# Fitting a minibinder to a URO-D domain protein

The surface this binder covers is mostly helical, with aromatic, aliphatic and polar side chains and a stretch of exposed loop backbone. It belongs to a uroporphyrinogen decarboxylase (URO-D) domain-containing protein from Spirochaetota.

Target sequence, possibly one domain of the protein: MSIQVPGFHNWESIFNGGLPSVVYAEADYPEHIEELCRMQTEYIKQQIDCIMQARPDYIYLGSSGMLTLSSLEQVRKYCLPLVQYACAQAKKYNLPSMLHACGKSKALAGLFAEETDLNMINPLEAPPMGDAVLSEIKKLYGSKLALSGNILTTDVMLRGTPAQVKEACRKAIEDAGAGGGFALMTGDQCGRDTPEENIFAFVEAGRKYGRYN

Starting binder, 64 residues: SEMTAELYQKLMRENQEEFDKELEKIDKSELSPKEKRRQKLLAEFKSAFNMYAIFMAYLDYLNQ

Co-folded model of the target and the binder:
């Protein structure tokens, strides 16, 4: 089950006018945006409390586009309080917490490693889809945060050769595999047209190079 | 009044219908483009606030 996080990435799907309307809404009606965020946060906190009574295996936060569609300042203001609550609740019940954020995630990894109890972040997309440098994030935050990623679904899985898939996997494992706490993963869902030989190459590379996990 | 799945569905549908009606009213008005944008934003907030009020009421029902 994916728990939604308030913020521009979420409000763009709620507002009929989409992201442009959300931008105008924050500029012209900041108190209304703050009230919406407060109402959402209250509701989602109660939703989390109900979920915990069912004794789930983990908490999963869905927040694709969180930083890409906003700024770090906006993430701190609108997103961080709920992420902190969700991760603290997971920790209280001895459950892992995971957060998915497609797109930009370099600054999110730092923020959540330092200011929340988050256990894992994915998919850590590299340019051009995101801004993650897997080796740098591992070096800075690998002791606090498990990492998963970051094989590009379009340029590598869809359009690449099996050899290119295997080399991308080898490099990701080289960059983040040492010391454990890394899981090889594609960036987002692979499309249905993804060549089967590339899926097999991905699985084979994970087995061959993934001896650190 | 007690929330049920049928009442929840009805309230969500009515909220959407009210929002659509408000947007149509704004579009047909003689308001300036800037004022139309302002009024549409206020309609967006009203719809979203109502939606979360309905969500909260339904969550309370499910927890009984």
């Amino acid at each position: 089950m994916s728990i939604q996080v308030p913020g521009f990435h979420n409000w763009e799907s709620i507002f009929n006018g989409g992201l442009p309307s959300v931008v105008y809404a924050e500029a012209d009606y900041p108190e209304h945006i703050e009230e919406l965020c407060r109402m959402q946060t209250e509701y989602i906190k109660q939703q989390i409390d109900c979920i915990m009574q069912a004794r789930p295996d983990y908490i999963y936060l869905g927040s694709s586009g969180m930083l890409t569609l906003s700024s770090l300042e906006q993430v701190r203001k609108y997103c961080l309080p709920l992420v902190q609550y969700a991760c603290a609740q997971a920790k209280k019940y001895n459950l892992p917490s995971m957060l998915h954020a497609c797109g930009k995630s370099k600054a999110l990894a730092g923020l959540f490693a330092e200011e929340t109890d988050l256990n894992m972040i994915n998919p850590l997309e590299a340019p051009p889809m995101g801004d993650a440098v897997l080796s740098e994030i591992k070096k800075l935050y690998g002791s606090k945060l498990a990492l998963s990623g970051n094989i590009l679904t379009t340029d590598v899985m869809l359009r690449g050769t099996p050899a290119q898939v295997k080399e991308a996997c080898r490099k990701a494992i080289e960059d983040a595999g040492a010391g454990g706490g890394f899981a090889l993963m594609t960036g987002d869902q692979c499309g249905r047209d993804t060549p089967e030989e590339n899926i097999f190459a991905f699985v084979e590379a994970g087995r061959k190079y993934g001896r650190y996990n | 009044s007690e929330m049920t799945a049928e009442l929840y569905q009805k309230l969500m549908r009515e909220n959407q219908e009210e929002f659509d009606k408000e947007l149509e009213k704004i579009d047909k008005s003689e308001l300036s483009p800037k004022e139309k944008r302002r009024q549409k934003l206020l309609a967006e907030f009203k719809s979203a606030f109502n939606m979360y009020a309905i969500f909260m009421a339904y969550l309370d029902y499910l927890n009984q």

All structures and effects on binding here are computed, not measured, and reflect a model's judgement of the interface.

The binder makes most of its contacts through its second helix. Each design makes one change to the reference, the best binder so far, and only an improvement is carried forward.

## Along the binder's second helix

Problem: Could serine in place of Met56 weaken the interaction with the target?

Solution: Unlikely; predicted binding stays similar. Methionine lies against the target's Glu42, Tyr43 and Gln46, while the short serine only grazes the last two, so this packing seems dispensable.

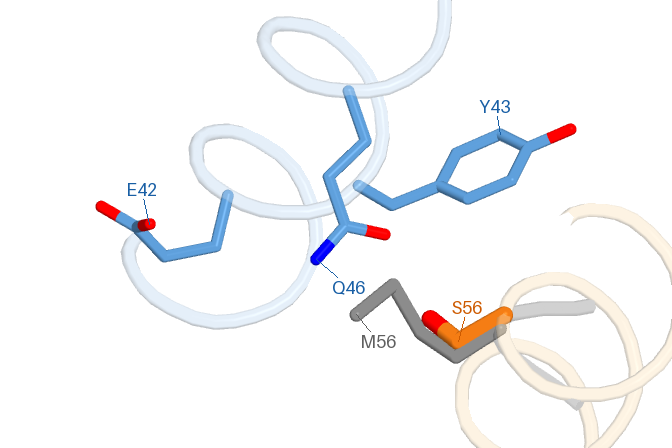
Serine (orange) in place of Met56 (gray), with target Glu42, Tyr43 and Gln46 (blue). The close-ups each come from a single predicted structure, whose polar contacts are dashed; only those that persist from model to model count as bonds in the text.

Problem: Is tyrosine in place of Arg38 worth trying?

Solution: Probably not; binding is predicted to fall sharply. Arginine hydrogen-bonds to target Tyr29, whereas the new ring rests against it. That difference alone may not explain so large a loss.

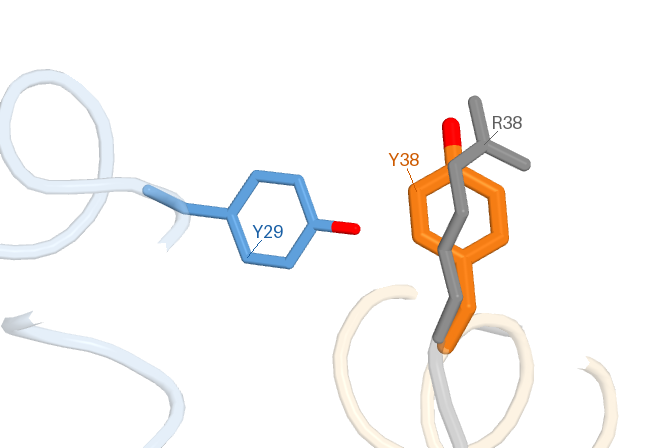
Tyrosine in place of Arg38, with target Tyr29.

Problem: Consider isoleucine in place of Phe45. Does it raise, lower or preserve binding?

Solution: It lowers predicted binding. Phenylalanine sits among target Phe15, Ala25, Tyr29, His32 and Ile33. The smaller, branched isoleucine misses Ile33 and probably fills this pocket less well. Other contacts shift too, and binder Arg38 loses its hydrogen bond.

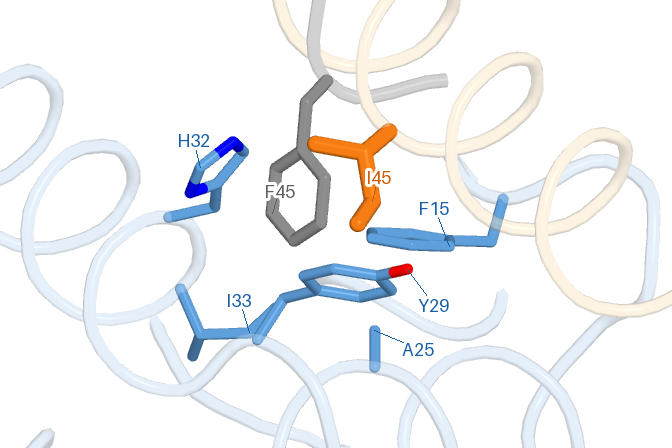
Isoleucine in place of Phe45, with target Phe15, Tyr29, His32 and Ile33.

Problem: Could leucine in place of Phe45 weaken the interaction?

Solution: Yes, a large loss is predicted. Leucine reaches target Ile33 but not Ala25, and binder Tyr52 and Met56 also lose some packing. Being hydrophobic is apparently not enough here.

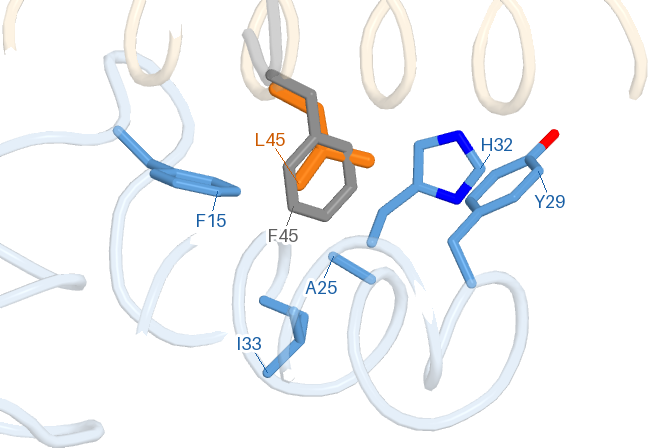
Leucine in place of Phe45, with target Phe15, Ala25, Tyr29 and Ile33.

## The target's loops and tyrosines

Problem: Is valine in place of Glu44 worthwhile?

Solution: Probably not; predicted binding drops steeply. Glutamate touches the target loop at Phe15 and Asn16 and hydrogen-bonds to the backbone of Asn16 and Gly17. Valine's side chain cannot make such bonds, a plausible cause, though this design cannot be placed reliably on the target.

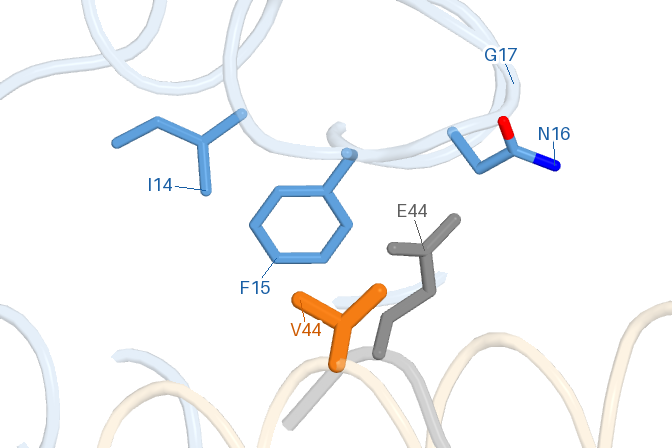
Valine in place of Glu44, with target Phe15, Asn16 and Gly17.

Problem: Consider tyrosine in place of Phe55. Does binding rise, fall or hold?

Solution: It is predicted to hold. Either ring leans on target Tyr43, and the added hydroxyl finds no evident partner.

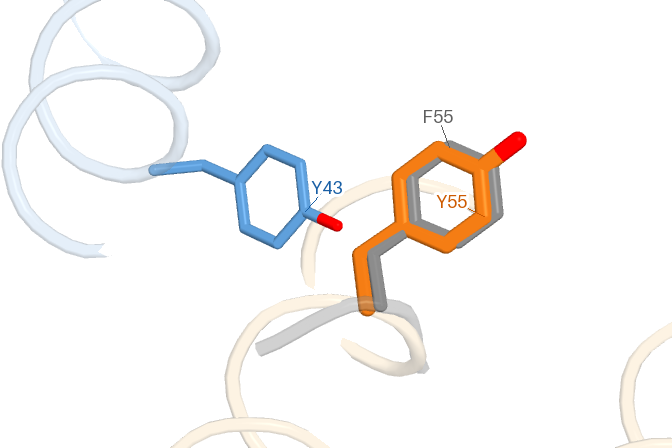
Tyrosine in place of Phe55, with target Tyr43.

Problem: Could asparagine in place of Glu44 weaken the interaction?

Solution: Unlikely; it is predicted to strengthen it. Asparagine keeps the contacts with target Phe15 and Asn16, including the Asn16 backbone bond, but gives up the bond to Gly17. Binder Leu23 now meets Asn16 too. A shorter, neutral amide that both donates and accepts hydrogen bonds may suit this loop better. This design becomes the reference.

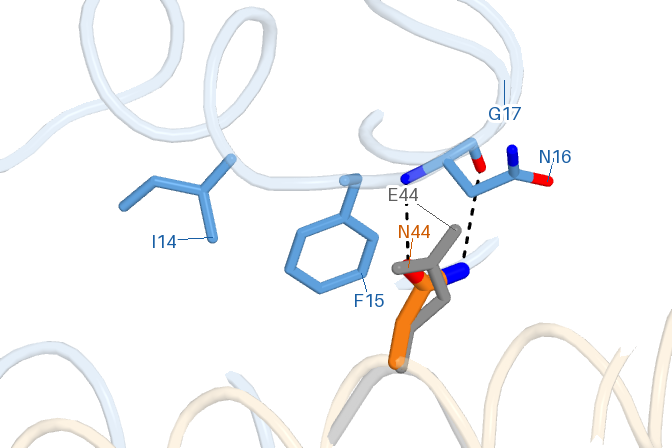
Asparagine in place of Glu44, with target Phe15, Asn16 and Gly17.

Problem: Is phenylalanine in place of Arg38 worth trying?

Solution: Probably not; much weaker binding is expected. In this reference arginine only brushes target Tyr29, as does phenylalanine, so the contacts leave the loss unexplained.

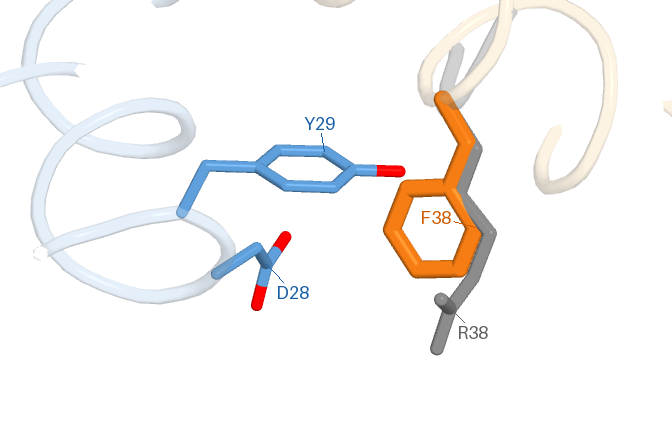
Phenylalanine in place of Arg38, with target Asp28 and Tyr29.

Problem: Consider tyrosine in place of Leu23, on the binder's first helix. Does it raise, lower or preserve binding?

Solution: It preserves predicted binding. Tyrosine keeps leucine's contact with target Asn16 and adds a hydrogen bond to its backbone, without evident benefit.

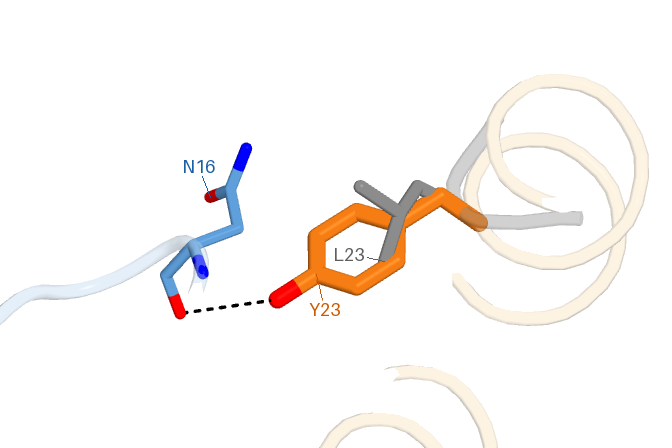
Tyrosine in place of Leu23, with target Asn16.

Problem: Could leucine in place of Phe55 weaken the interaction?

Solution: Unlikely; it is expected to stay similar. Leucine still meets target Tyr43, suggesting that this contact needs no aromatic ring.

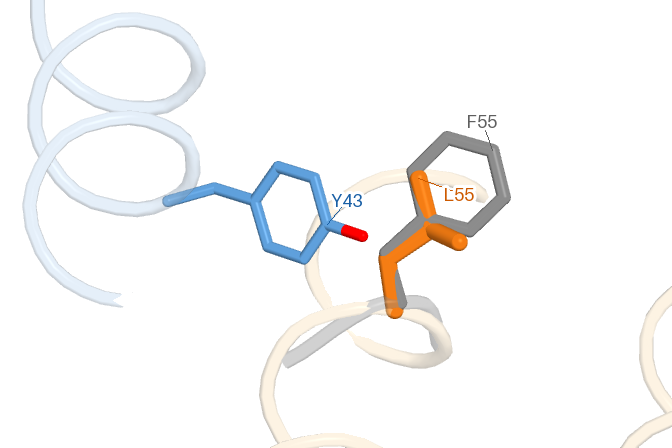
Leucine in place of Phe55, with target Tyr43.

## The target's helical face

Problem: Is lysine in place of Ala53 worthwhile?

Solution: Probably, yes; a gain in binding is predicted. Alanine scarcely reaches target Met39, whereas the long lysine lies against it. Elsewhere, binder Arg37 gains a salt bridge to target Asp28, binder Leu41 meets target Phe15, and binder Asn44 bonds to the backbone of target Ile14, while binder Ala48 and Met51 lose contacts. The benefit may therefore be partly indirect. This design, which retains Asn44, becomes the reference.

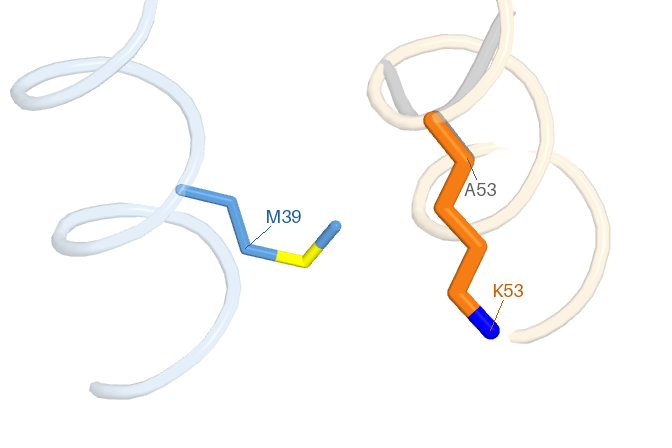
Lysine in place of Ala53, with target Met39.

Problem: Consider tyrosine in place of Leu41. Does binding rise, fall or hold?

Solution: It is predicted to fall sharply. Leucine nestles among target Phe15, Ser21, Tyr24, Ala25 and Tyr29. Tyrosine bonds to the Ser21 backbone but loses Tyr24, and binder Arg37 parts from target Tyr24 and Asp28. The larger ring may disturb a close fit.

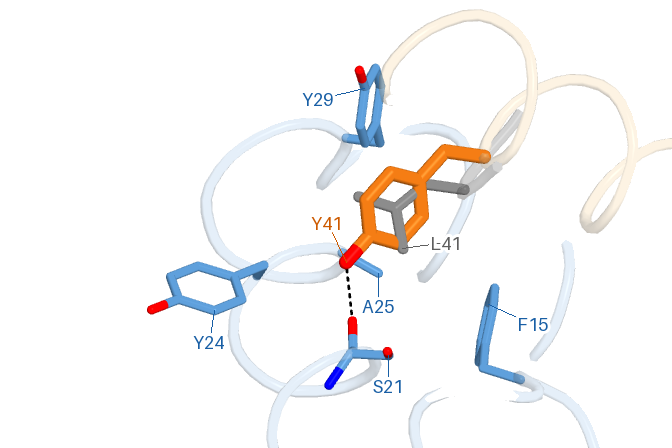
Tyrosine in place of Leu41, with target Phe15, Ser21, Tyr24 and Tyr29.

Problem: Could methionine in place of Phe55 weaken the interaction?

Solution: Unlikely; modelled binding is about the same. The flexible chain takes over the ring's contact with target Tyr43.

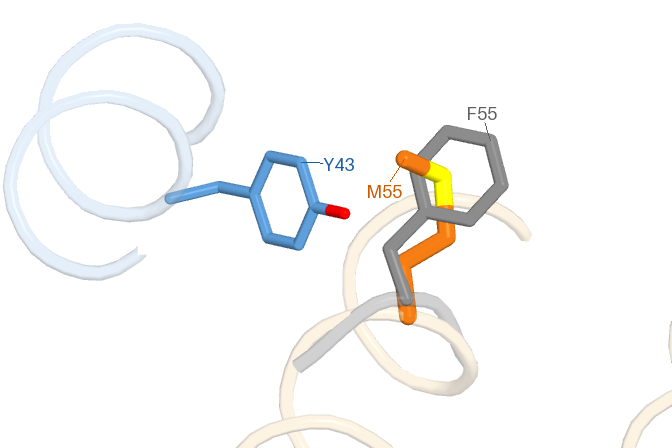
Methionine in place of Phe55, with target Tyr43.

Problem: Is threonine in place of Met56 worth trying?

Solution: Not for binding; little difference is expected. Like serine, threonine loses target Glu42 and only skims Tyr43 and Gln46, again suggesting that length matters little here.

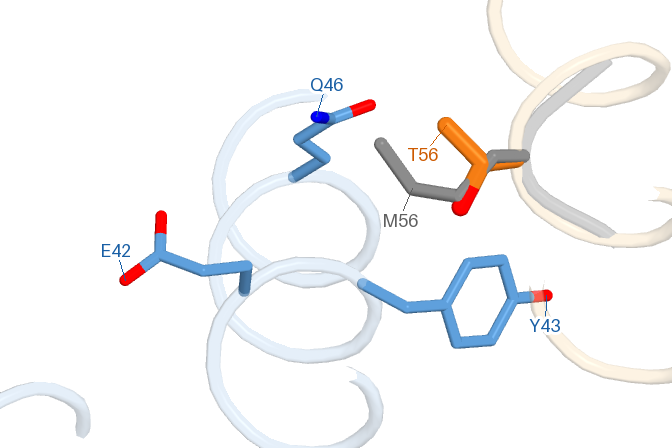
Threonine in place of Met56, with target Glu42, Tyr43 and Gln46.

Problem: Consider tyrosine in place of Phe45. Does it raise, lower or preserve binding?

Solution: It greatly lowers predicted binding. No dependable bound arrangement emerges, so the new contacts are unknown. The target pocket around phenylalanine may lack room or a partner for a hydroxyl.

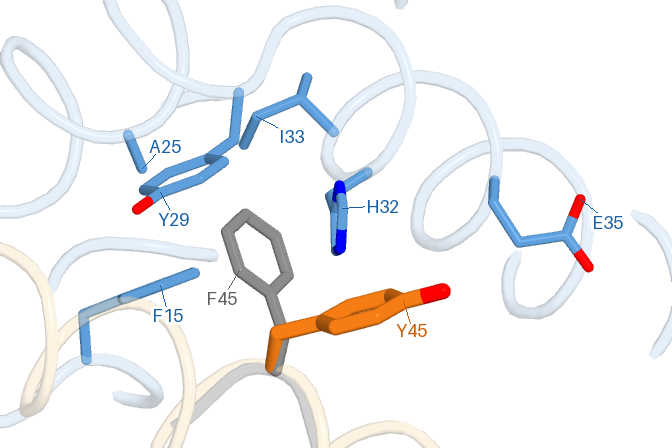
Tyrosine in place of Phe45, laid onto the reference's pose, with target Phe15, Tyr29, His32 and Glu35.

## Around the target's Phe15 and Asn16

Problem: Could tryptophan in place of Leu23 weaken the interaction?

Solution: Unlikely; predicted binding stays similar. Both side chains touch target Asn16. Binder Ala48 and Met51 regain contacts while Leu41 and Asn44 give some up, perhaps an even trade.

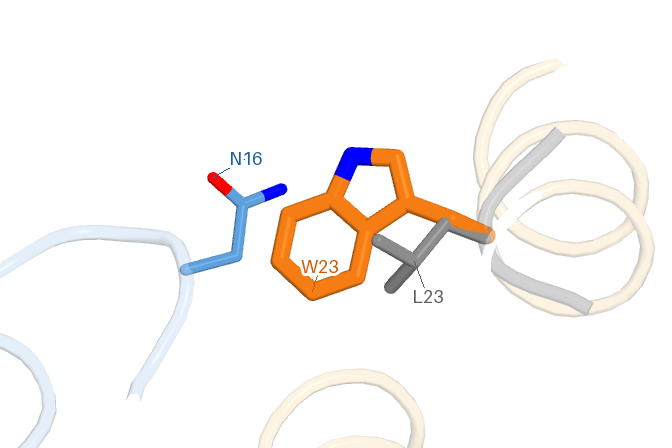
Tryptophan in place of Leu23, with target Asn16.

Problem: Is methionine in place of Phe45 worthwhile?

Solution: Probably not; a large fall in binding is predicted. Methionine touches the same target residues as phenylalanine, and only binder Met56's contact with target Gln46 disappears. The contacts explain little; the ring's flat, rigid shape may be what counts.

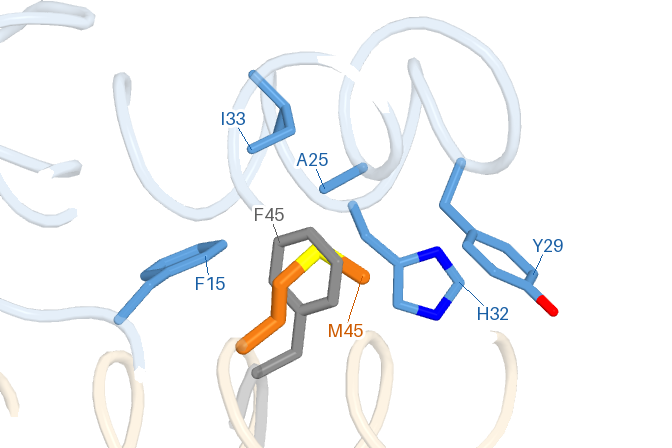
Methionine in place of Phe45, with target Phe15, Tyr29, His32 and Ile33.

Problem: Consider isoleucine in place of Leu23. Does binding rise, fall or hold?

Solution: It is expected to hold. Isoleucine makes no lasting contact with the target, so leucine's touch on target Asn16 appears optional.

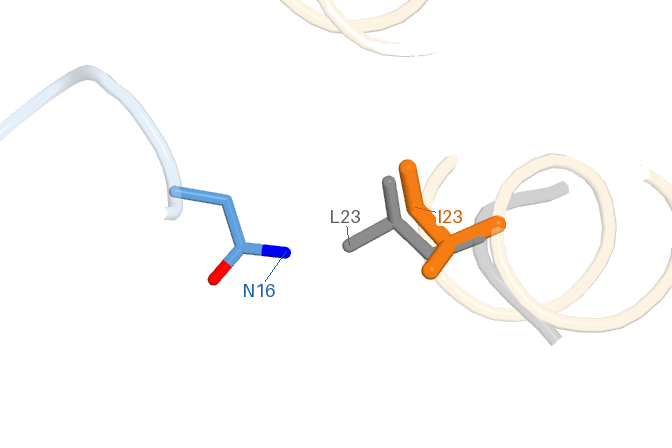
Isoleucine in place of Leu23, with target Asn16.

## The whole interface

The best design carries asparagine in place of Glu44 and lysine in place of Ala53, and is predicted to bind better than the starting binder.

Its sequence: SEMTAELYQKLMRENQEEFDKELEKIDKSELSPKEKRRQKLLANFKSAFNMYKIFMAYLDYLNQ

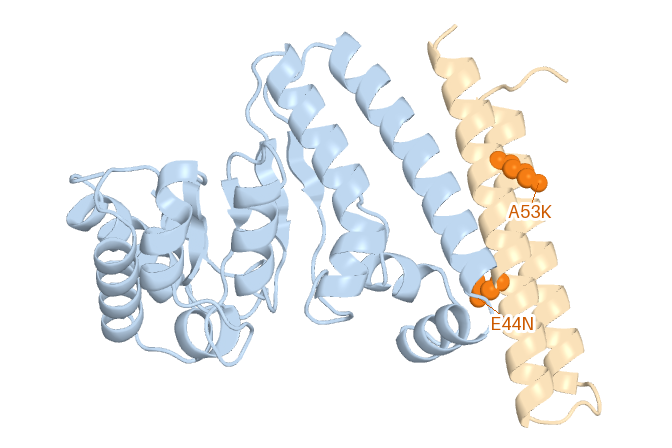
The final complex, with the target pale blue, the binder pale orange and the changed side chains, Asn44 and Lys53, as orange spheres.

The predictions favor a helix anchored by Phe45, in the pocket lined by target Phe15, Ala25, Tyr29, His32 and Ile33, with the compact, hydrophobic Leu41 alongside. They prefer a short, hydrogen-bonding asparagine at binder position 44, lysine at 53 against target Met39, and arginine at 38, although its role is unclear. Binder Arg37, Phe49, Tyr52 and Leu59 extend the modelled interface but are untested.

Binder positions 23, 55 and 56 look tolerant: the first two accept varied hydrophobic or aromatic side chains, and the third accepts small polar ones. The predictions argue against aromatic rings at 38, tyrosine at 41, valine at 44, and even close substitutes for Phe45.